Biochemist: The target is a putative type VI secretion protein from Escherichia coli.

Target sequence: MNIVECYMPVFKLISSVRVFPEEYSDYDSTRKNIINTVEEAVRNSEKMSLSDSELDAAFYAVIVMLDEAILCSELPCRKEWRDNLLQIKYFGHSTGGVEFFYKLDKVIESGSQAGWVFLLCLLLGFQR

Starting minibinder: MSEVIKALLEFIPEGDVKGIERAIKYLERMVDKSDDEEEREELRLAIPVLRNYLKEKKKEEKKQ

Structural biologist: The structures here are modeled, so every effect on binding is a prediction rather than a measurement.

Biochemist: Would L8G/F11M/I12F strengthen the binder's predicted grip? In its first helix, Leu8 touches the target's Leu119, Ile12 grazes Leu123, and Phe11 nestles among the target's Met8, Phe11, Lys12 and Leu124.

Structural biologist: No, the predicted grip is far weaker, and no reliable complex emerges. Losing both a leucine side chain and an aromatic ring may hollow out the nonpolar face, though the changes can't be judged separately.

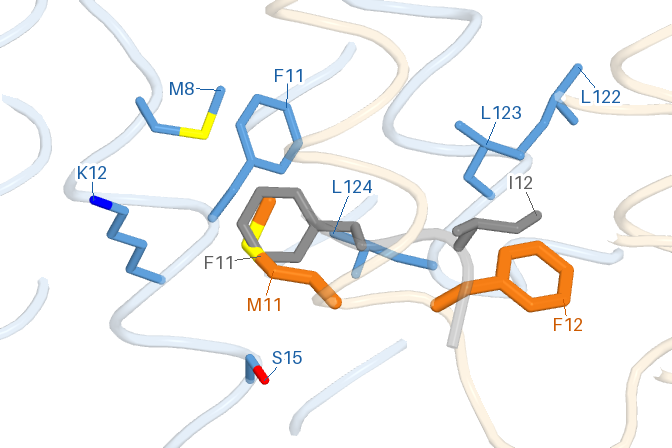
F11M and I12F near the target's Met8, Phe11, Leu123 and Leu124, with old side chains gray, new ones orange and target residues blue. Only one of the repeated predictions is pictured each time, with dashes for its possible hydrogen bonds; the description keeps to bonds found in a majority of the models.

Biochemist: Next is E3R/K33G. The binder's Glu3 sits against the target's like-charged Glu5, and Lys33, in helix 2, leans on the target's Ile108. What happens to binding?

Structural biologist: Predicted binding decreases. Arg3 forms a salt bridge with Glu5, but Gly33 makes no lasting contact. Losing the lysine's packing, with a flexible glycine in the helix, may outweigh the better charge match.

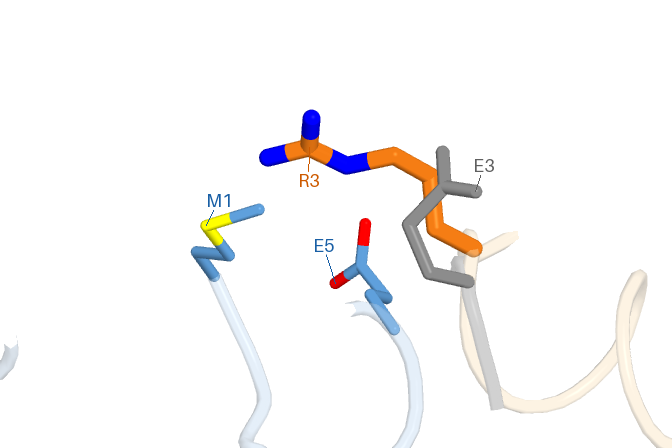
E3R beside the target's Met1 and Glu5.

Biochemist: Is it predicted to bind better or worse after A7I/E10Y/K63A? In helix 1, Ala7 meets the target's Met8 and Leu120, and Glu10 skims Met8 and Lys12. Lys63, ending helix 3, makes no steady contact.

Structural biologist: Better, by prediction, so this becomes the incumbent. Ile7 keeps alanine's partners and also reaches the target's Glu5, while Tyr10 only brushes Lys12 and Ala63 stays clear. Fuller nonpolar packing at position 7 is a plausible reason.

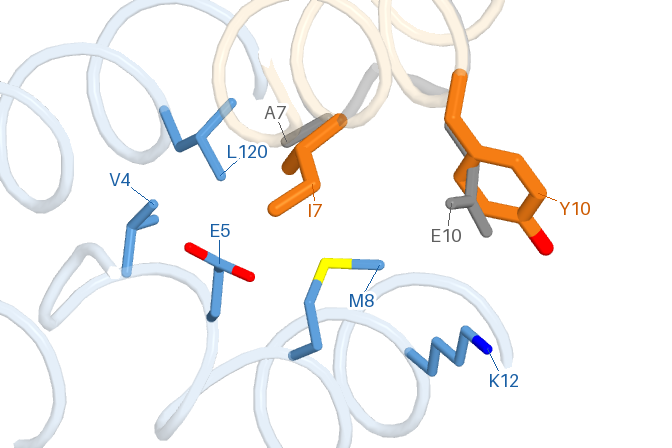
A7I and E10Y with the target's Val4, Glu5, Met8, Lys12 and Leu120.

Biochemist: Would E3D/I20T/L27N improve it? Glu3 still faces the target's Glu5. In helix 2, Ile20 grazes the target's Leu123, and Leu27 rests on Trp116 and Leu119.

Structural biologist: Probably not; it looks far worse, with no dependable placement on the target. Asp3 keeps the negative charge, while threonine and asparagine bring polar groups toward a greasy surface where they may lack hydrogen-bond partners.

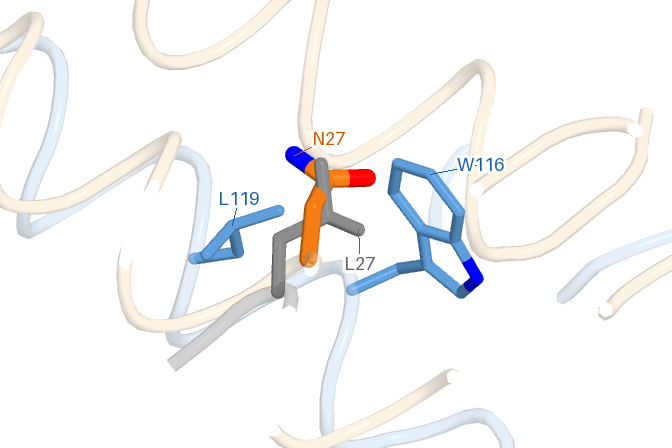
L27N, overlaid on the earlier pose, by the target's Trp116 and Leu119.

Biochemist: Tell me how I5S/Y10E/E14P compares with the incumbent. Ile5 and Tyr10 lightly touch the target's Trp116 and Lys12, respectively. Glu14, late in helix 1, hydrogen-bonds to the target's Ser15, touches Leu124 and forms a salt bridge with Arg18.

Structural biologist: Far worse in the prediction, which finds no convincing pose. Proline can't supply glutamate's polar side-chain contacts and may distort the helix, though the other changes could contribute.

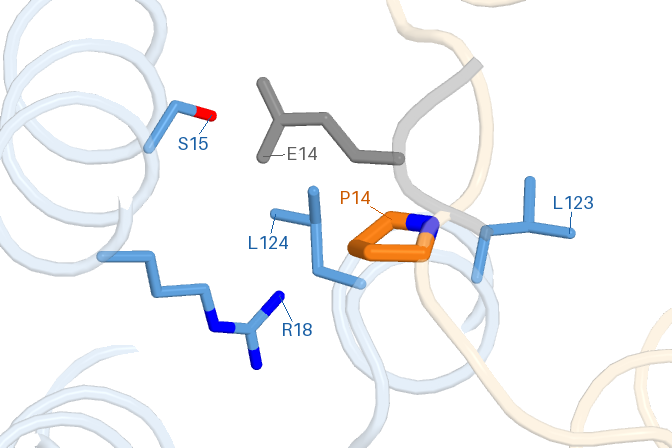
E14P near the target's Ser15, Arg18, Leu123 and Leu124.

Biochemist: Would D16N/K18P/L27G tighten the modeled grip? Asp16, in the loop, skims the target's Leu123 and Gln127. Lys18, early in helix 2, has no steady partner, and Leu27 lies on the target's Trp116 and Leu119.

Structural biologist: Yes, predicted binding strengthens, and all three carry forward. Asn16 brushes the target's Leu123 and Gly125, Pro18 stays clear, and Gly27 hardly reaches Leu119. The binder's Ile7 and Tyr10 pick up the target's Val4 and Met8, respectively. The helices may settle differently, but the contacts don't clearly explain the gain.

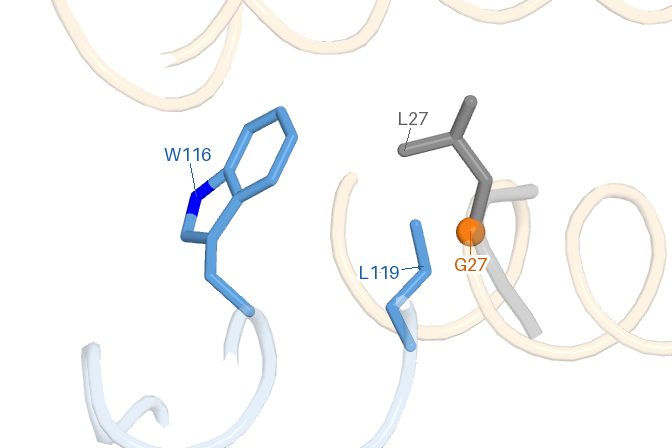
L27G beside the target's Trp116 and Leu119.

Biochemist: Now G19V/R22V/K33Y, all in helix 2. Gly19 grazes the target's Leu122 and Leu123. Arg22 touches Leu122 and hydrogen-bonds to the target's Phe126 backbone, while Lys33 lies along Ile108 and pairs with Glu109. What does binding do?

Structural biologist: It falls sharply in the model, and the binder shifts. Val19 presses on the target's Leu122 and Leu123, Val22 meets Leu104, and Tyr33 meets Gly111. Added bulk at 19 may displace the helix, and the salt bridge at 33 is gone.

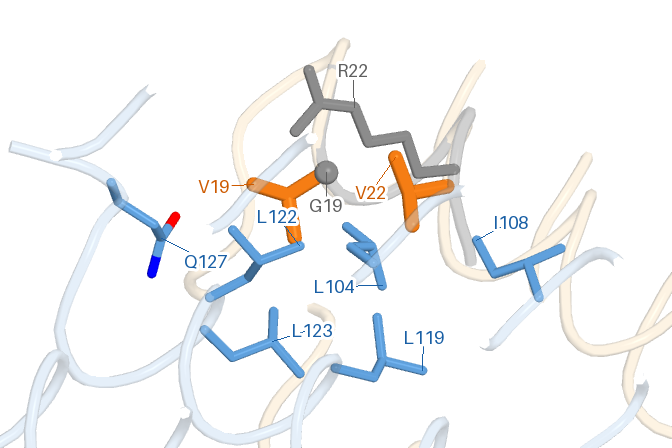
R22V and G19V, with the old binder overlaid on the new pose, near the target's Leu104, Leu122 and Leu123.

Biochemist: Better or worse with A23E/E39D? Ala23, in helix 2, sits against the target's Leu123, and Glu39, in helix 3, hydrogen-bonds to Trp116.

Structural biologist: Much worse, apparently; the model can't place the binder with confidence. Glutamate at 23 would push a larger, charged group against leucine, which seems costly. The shorter Asp39 might also miss its hydrogen bond.

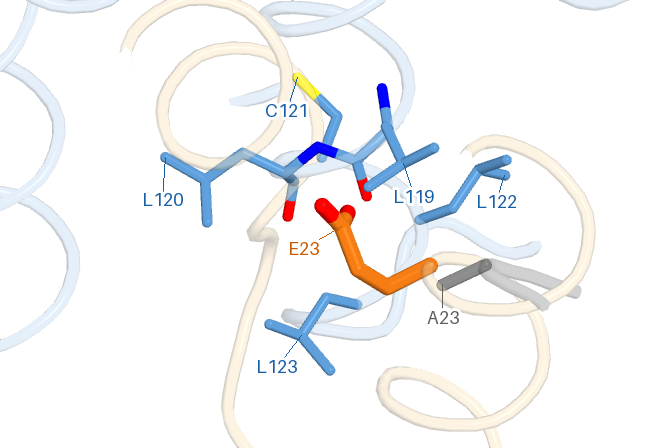
A23E, overlaid on the earlier pose, near the target's Leu119, Leu122 and Leu123.

Biochemist: Would F11P/L43F improve the design? Phe11 fills the patch formed by the target's Met8, Phe11, Lys12, Leu120 and Leu124. Leu43, in helix 3, touches the target's Trp116.

Structural biologist: Probably not; it looks far worse. Phe43 still meets Trp116, but Pro11 loses hold of the target, and the binder's Glu14 loses Arg18 and Leu124. Proline likely both empties the patch and disturbs helix 1.

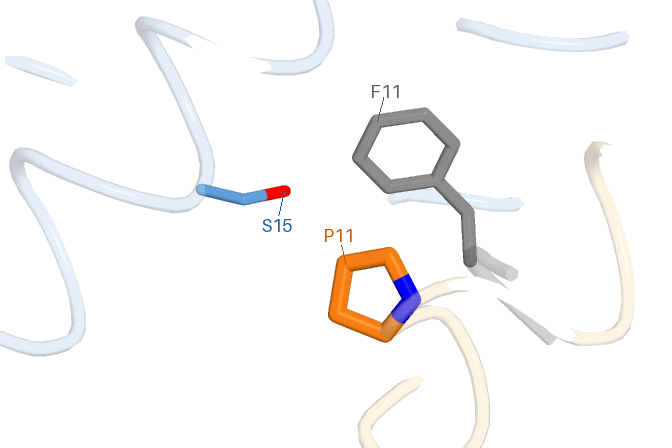
F11P, with the old binder overlaid on the new pose, near the target's Ser15.

Biochemist: Tell me whether I7L/F11H/A46N helps or hurts. Ile7 contacts the target's Val4, Glu5 and Met8, Phe11 occupies that same patch, and Ala46, in helix 3, skims the target's Trp116.

Structural biologist: It hurts predicted binding, and the pose moves. Leu7 and Asn46 have no lasting partners, and His11 touches the target's Leu123 instead. A smaller, more polar ring may anchor helix 1 less well.

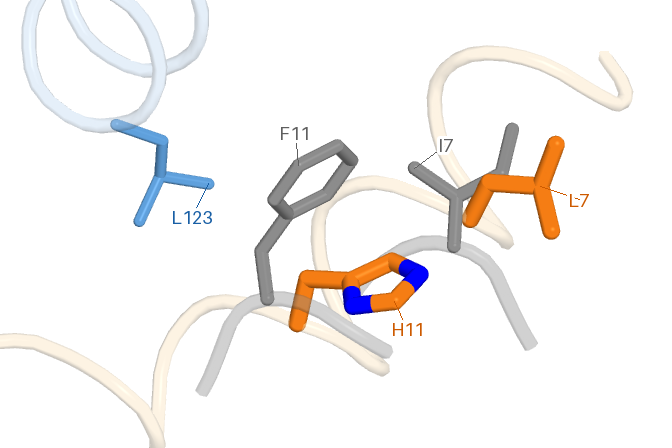
F11H and I7L, with the old binder overlaid on the new pose, near the target's Leu123.

Biochemist: Would Y26F/R29F strengthen predicted binding? In helix 2, Tyr26 lies against the target's Phe101, Leu104, Ile108 and Leu122. Arg29 touches Ile108 and forms salt bridges with the target's Asp105 and Glu109.

Structural biologist: No, predicted binding is much weaker, without a trustworthy pose. Position 26 only sheds a hydroxyl, so I suspect Phe29, which can't pair with those acidic residues.

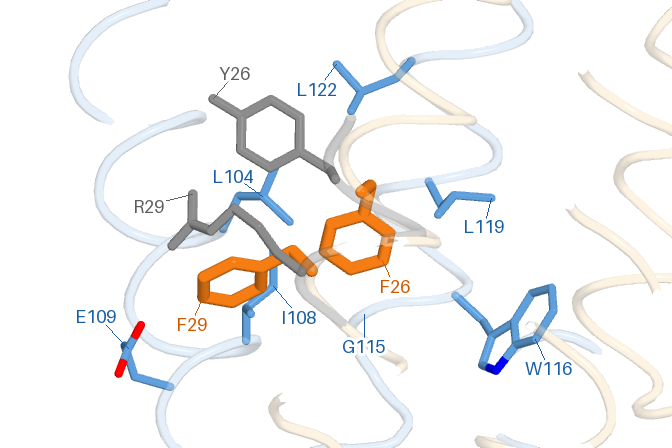
Y26F and R29F, overlaid on the earlier pose, near the target's Leu104, Ile108, Glu109 and Leu122.

Biochemist: Then comes G15D/N16Q/Y26I. In the loop, Gly15 and Asn16 graze the target's Leu123, with Asn16 also near Gly125. Tyr26 has the same nonpolar neighbors. What happens?

Structural biologist: Modeled binding drops steeply. Asp15 has no steady contact, Gln16 meets the target's Gly125, and Ile26 touches Leu104, Ile108 and Leu119. The binder's Glu3 and Val4 lose contacts too. Perhaps the loop needs glycine's flexibility, or branched isoleucine seats helix 2 differently.

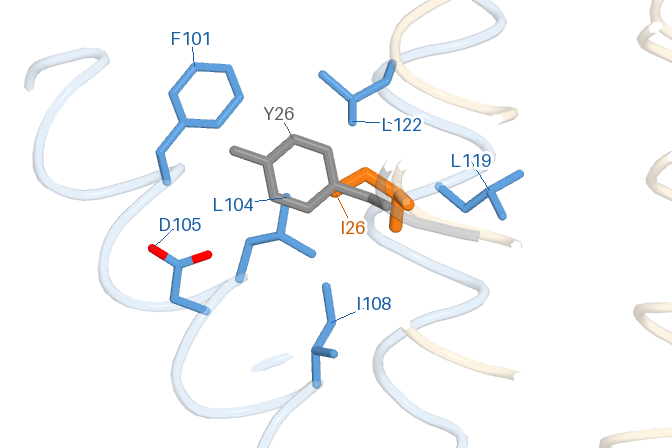
Y26I among the target's Phe101, Leu104, Ile108, Leu119 and Leu122.

Biochemist: Is it better or worse after F11Y/K33M/L43Q? Phe11 sits in its patch around the target's Met8 and Leu124, Lys33 meets Ile108 and Glu109, and Leu43 meets Trp116.

Structural biologist: Far worse, apparently, with no credible complex. Tyr11 and Gln43 bring polar groups to largely nonpolar sites, and Met33 can't form a salt bridge. Any of these could matter.

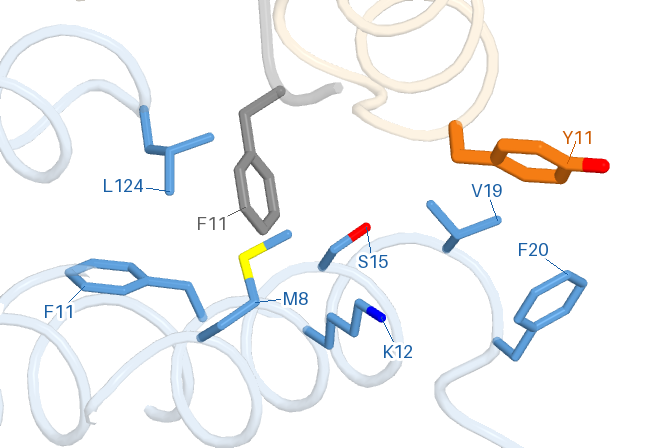
F11Y, overlaid on the earlier pose, near the target's Met8, Phe11, Ser15 and Leu124.

Biochemist: Would Y26A/E39R make the design better? Tyr26 covers the target's Phe101, Leu104, Ile108 and Leu122, and Glu39 hydrogen-bonds to Trp116.

Structural biologist: Probably, yes, and it becomes the incumbent. Ala26 only brushes the target's Ile108 and Leu122, Arg39 rests against Gln113, and the binder's Ala46 now packs against Trp116. The ring is evidently dispensable here. Alanine favors helices and may let the binder settle, but neither change is tested alone.

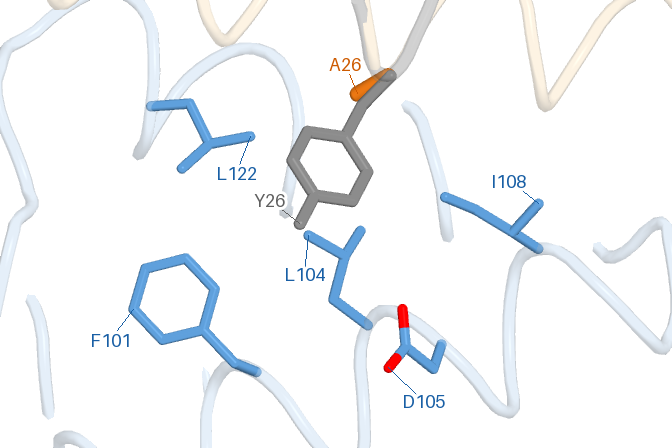
Y26A near the target's Phe101, Leu104, Ile108 and Leu122.

Biochemist: Tell me where L8V/E14Y leaves binding. Leu8 now just skims the target's Leu123, while Glu14 hydrogen-bonds to Ser15 and touches Leu124.

Structural biologist: Worse, in the prediction. Val8 reaches the target's Trp116, and Tyr14 lies against Ser15 and Val19 without the hydrogen bond. That polar edge may suit a carboxylate better than a bulky ring.

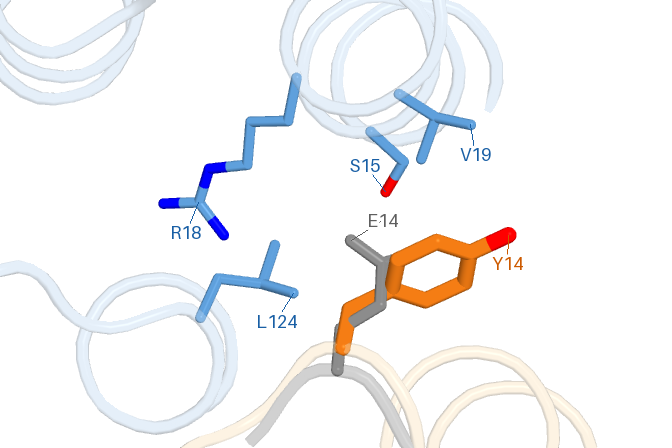
E14Y near the target's Ser15, Arg18, Val19 and Leu124.

Biochemist: Would E3P/R22S/P48K firm up the predicted grip? Glu3 remains by the target's Glu5, Arg22 touches Leu122 and bonds to the Phe126 backbone, and Pro48, in helix 3, has no steady partner.

Structural biologist: Yes, the computed grip strengthens, giving a new incumbent. Pro3 touches the target's Glu5 without repulsion, Ser22 keeps Leu122 but loses the hydrogen bond, and Lys48 stays clear. Relieving the charge clash may help, as may removing a proline from within helix 3.

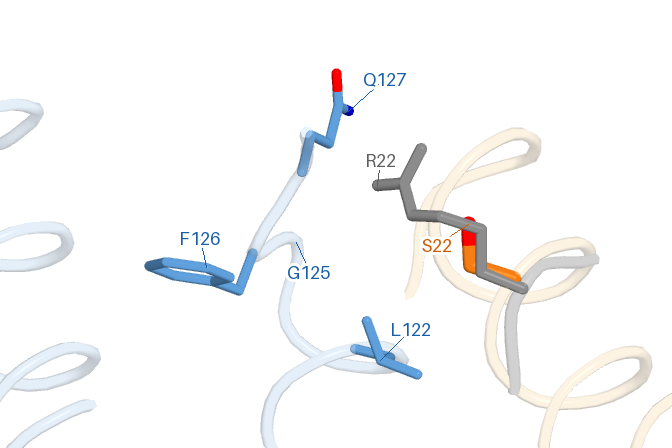
R22S near the target's Leu122, Gly125, Phe126 and Gln127.

Biochemist: Now L8V/I12V/E21Q. Leu8 grazes the target's Leu123, Ile12 packs against it, and Glu21, in helix 2, makes no lasting contact. What happens to binding?

Structural biologist: Predicted binding stays about level, so the incumbent stands. Val12 keeps the target's Leu123, Val8 skims it and Trp116, and Gln21 stays clear. Slightly smaller nonpolar residues seem tolerated, which points toward E14Y as the problem in the earlier L8V/E14Y round.

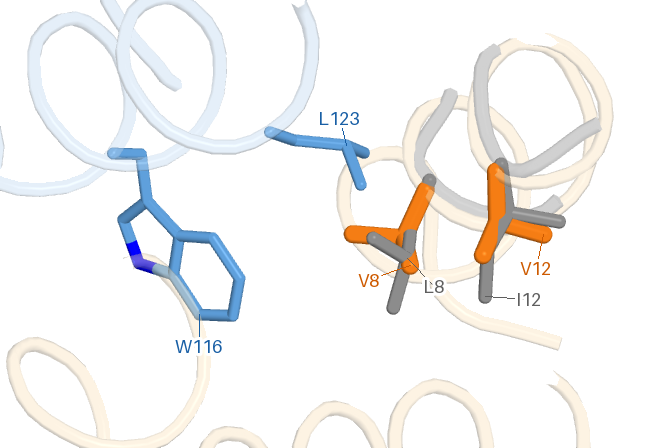
I12V and L8V beside the target's Trp116 and Leu123.

Biochemist: Which design comes out best overall?

Structural biologist: The one combining A7I/E10Y/K63A, D16N/K18P/L27G, Y26A/E39R and E3P/R22S/P48K. Its interface is confidently modeled, and its predicted binding is far better than the start's.

Final sequence: MSPVIKILLYFIPEGNVPGIESAIKAGERMVDKSDDEERREELRLAIKVLRNYLKEKKKEEKAQ

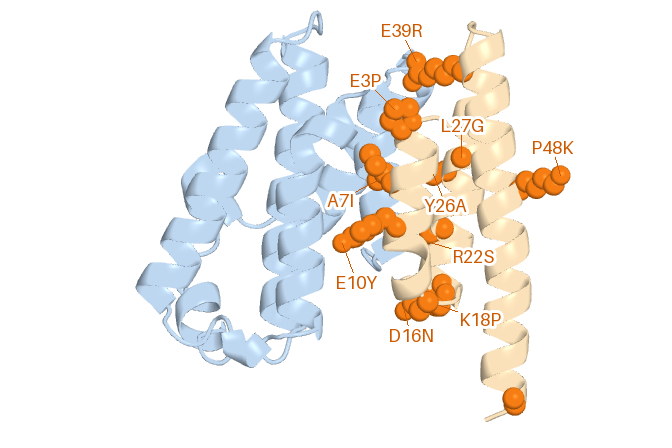
The final complex, with the target pale blue, the binder pale orange and side chains that differ from the start as orange spheres.

Biochemist: So what does this target want from a binder?

Structural biologist: The predictions favor a nonpolar center with matched charges at its edges, though changes always come in groups, so individual roles are inferred. In helix 1, they favor phenylalanine at 11 against the target's Met8, Phe11, Leu120 and Leu124, with isoleucine at 7 beside it. The binder's Val4, Met30, Leu43 and Ala46 gather around the target's Trp116, while Ile12 and a small Ala23 cover Leu123.

At the edges, they favor glutamate at 14 for the target's Ser15 and Arg18, positive side chains at 29 and 33 for Asp105 and Glu109, and an uncharged residue at 3 beside Glu5. Small residues serve at 22, 26 and 27, so more contact isn't automatically better. The predictions argue against polar or charged groups on the nonpolar face, bulk at 19, proline at 11 or 14, and giving up the edge salt bridges.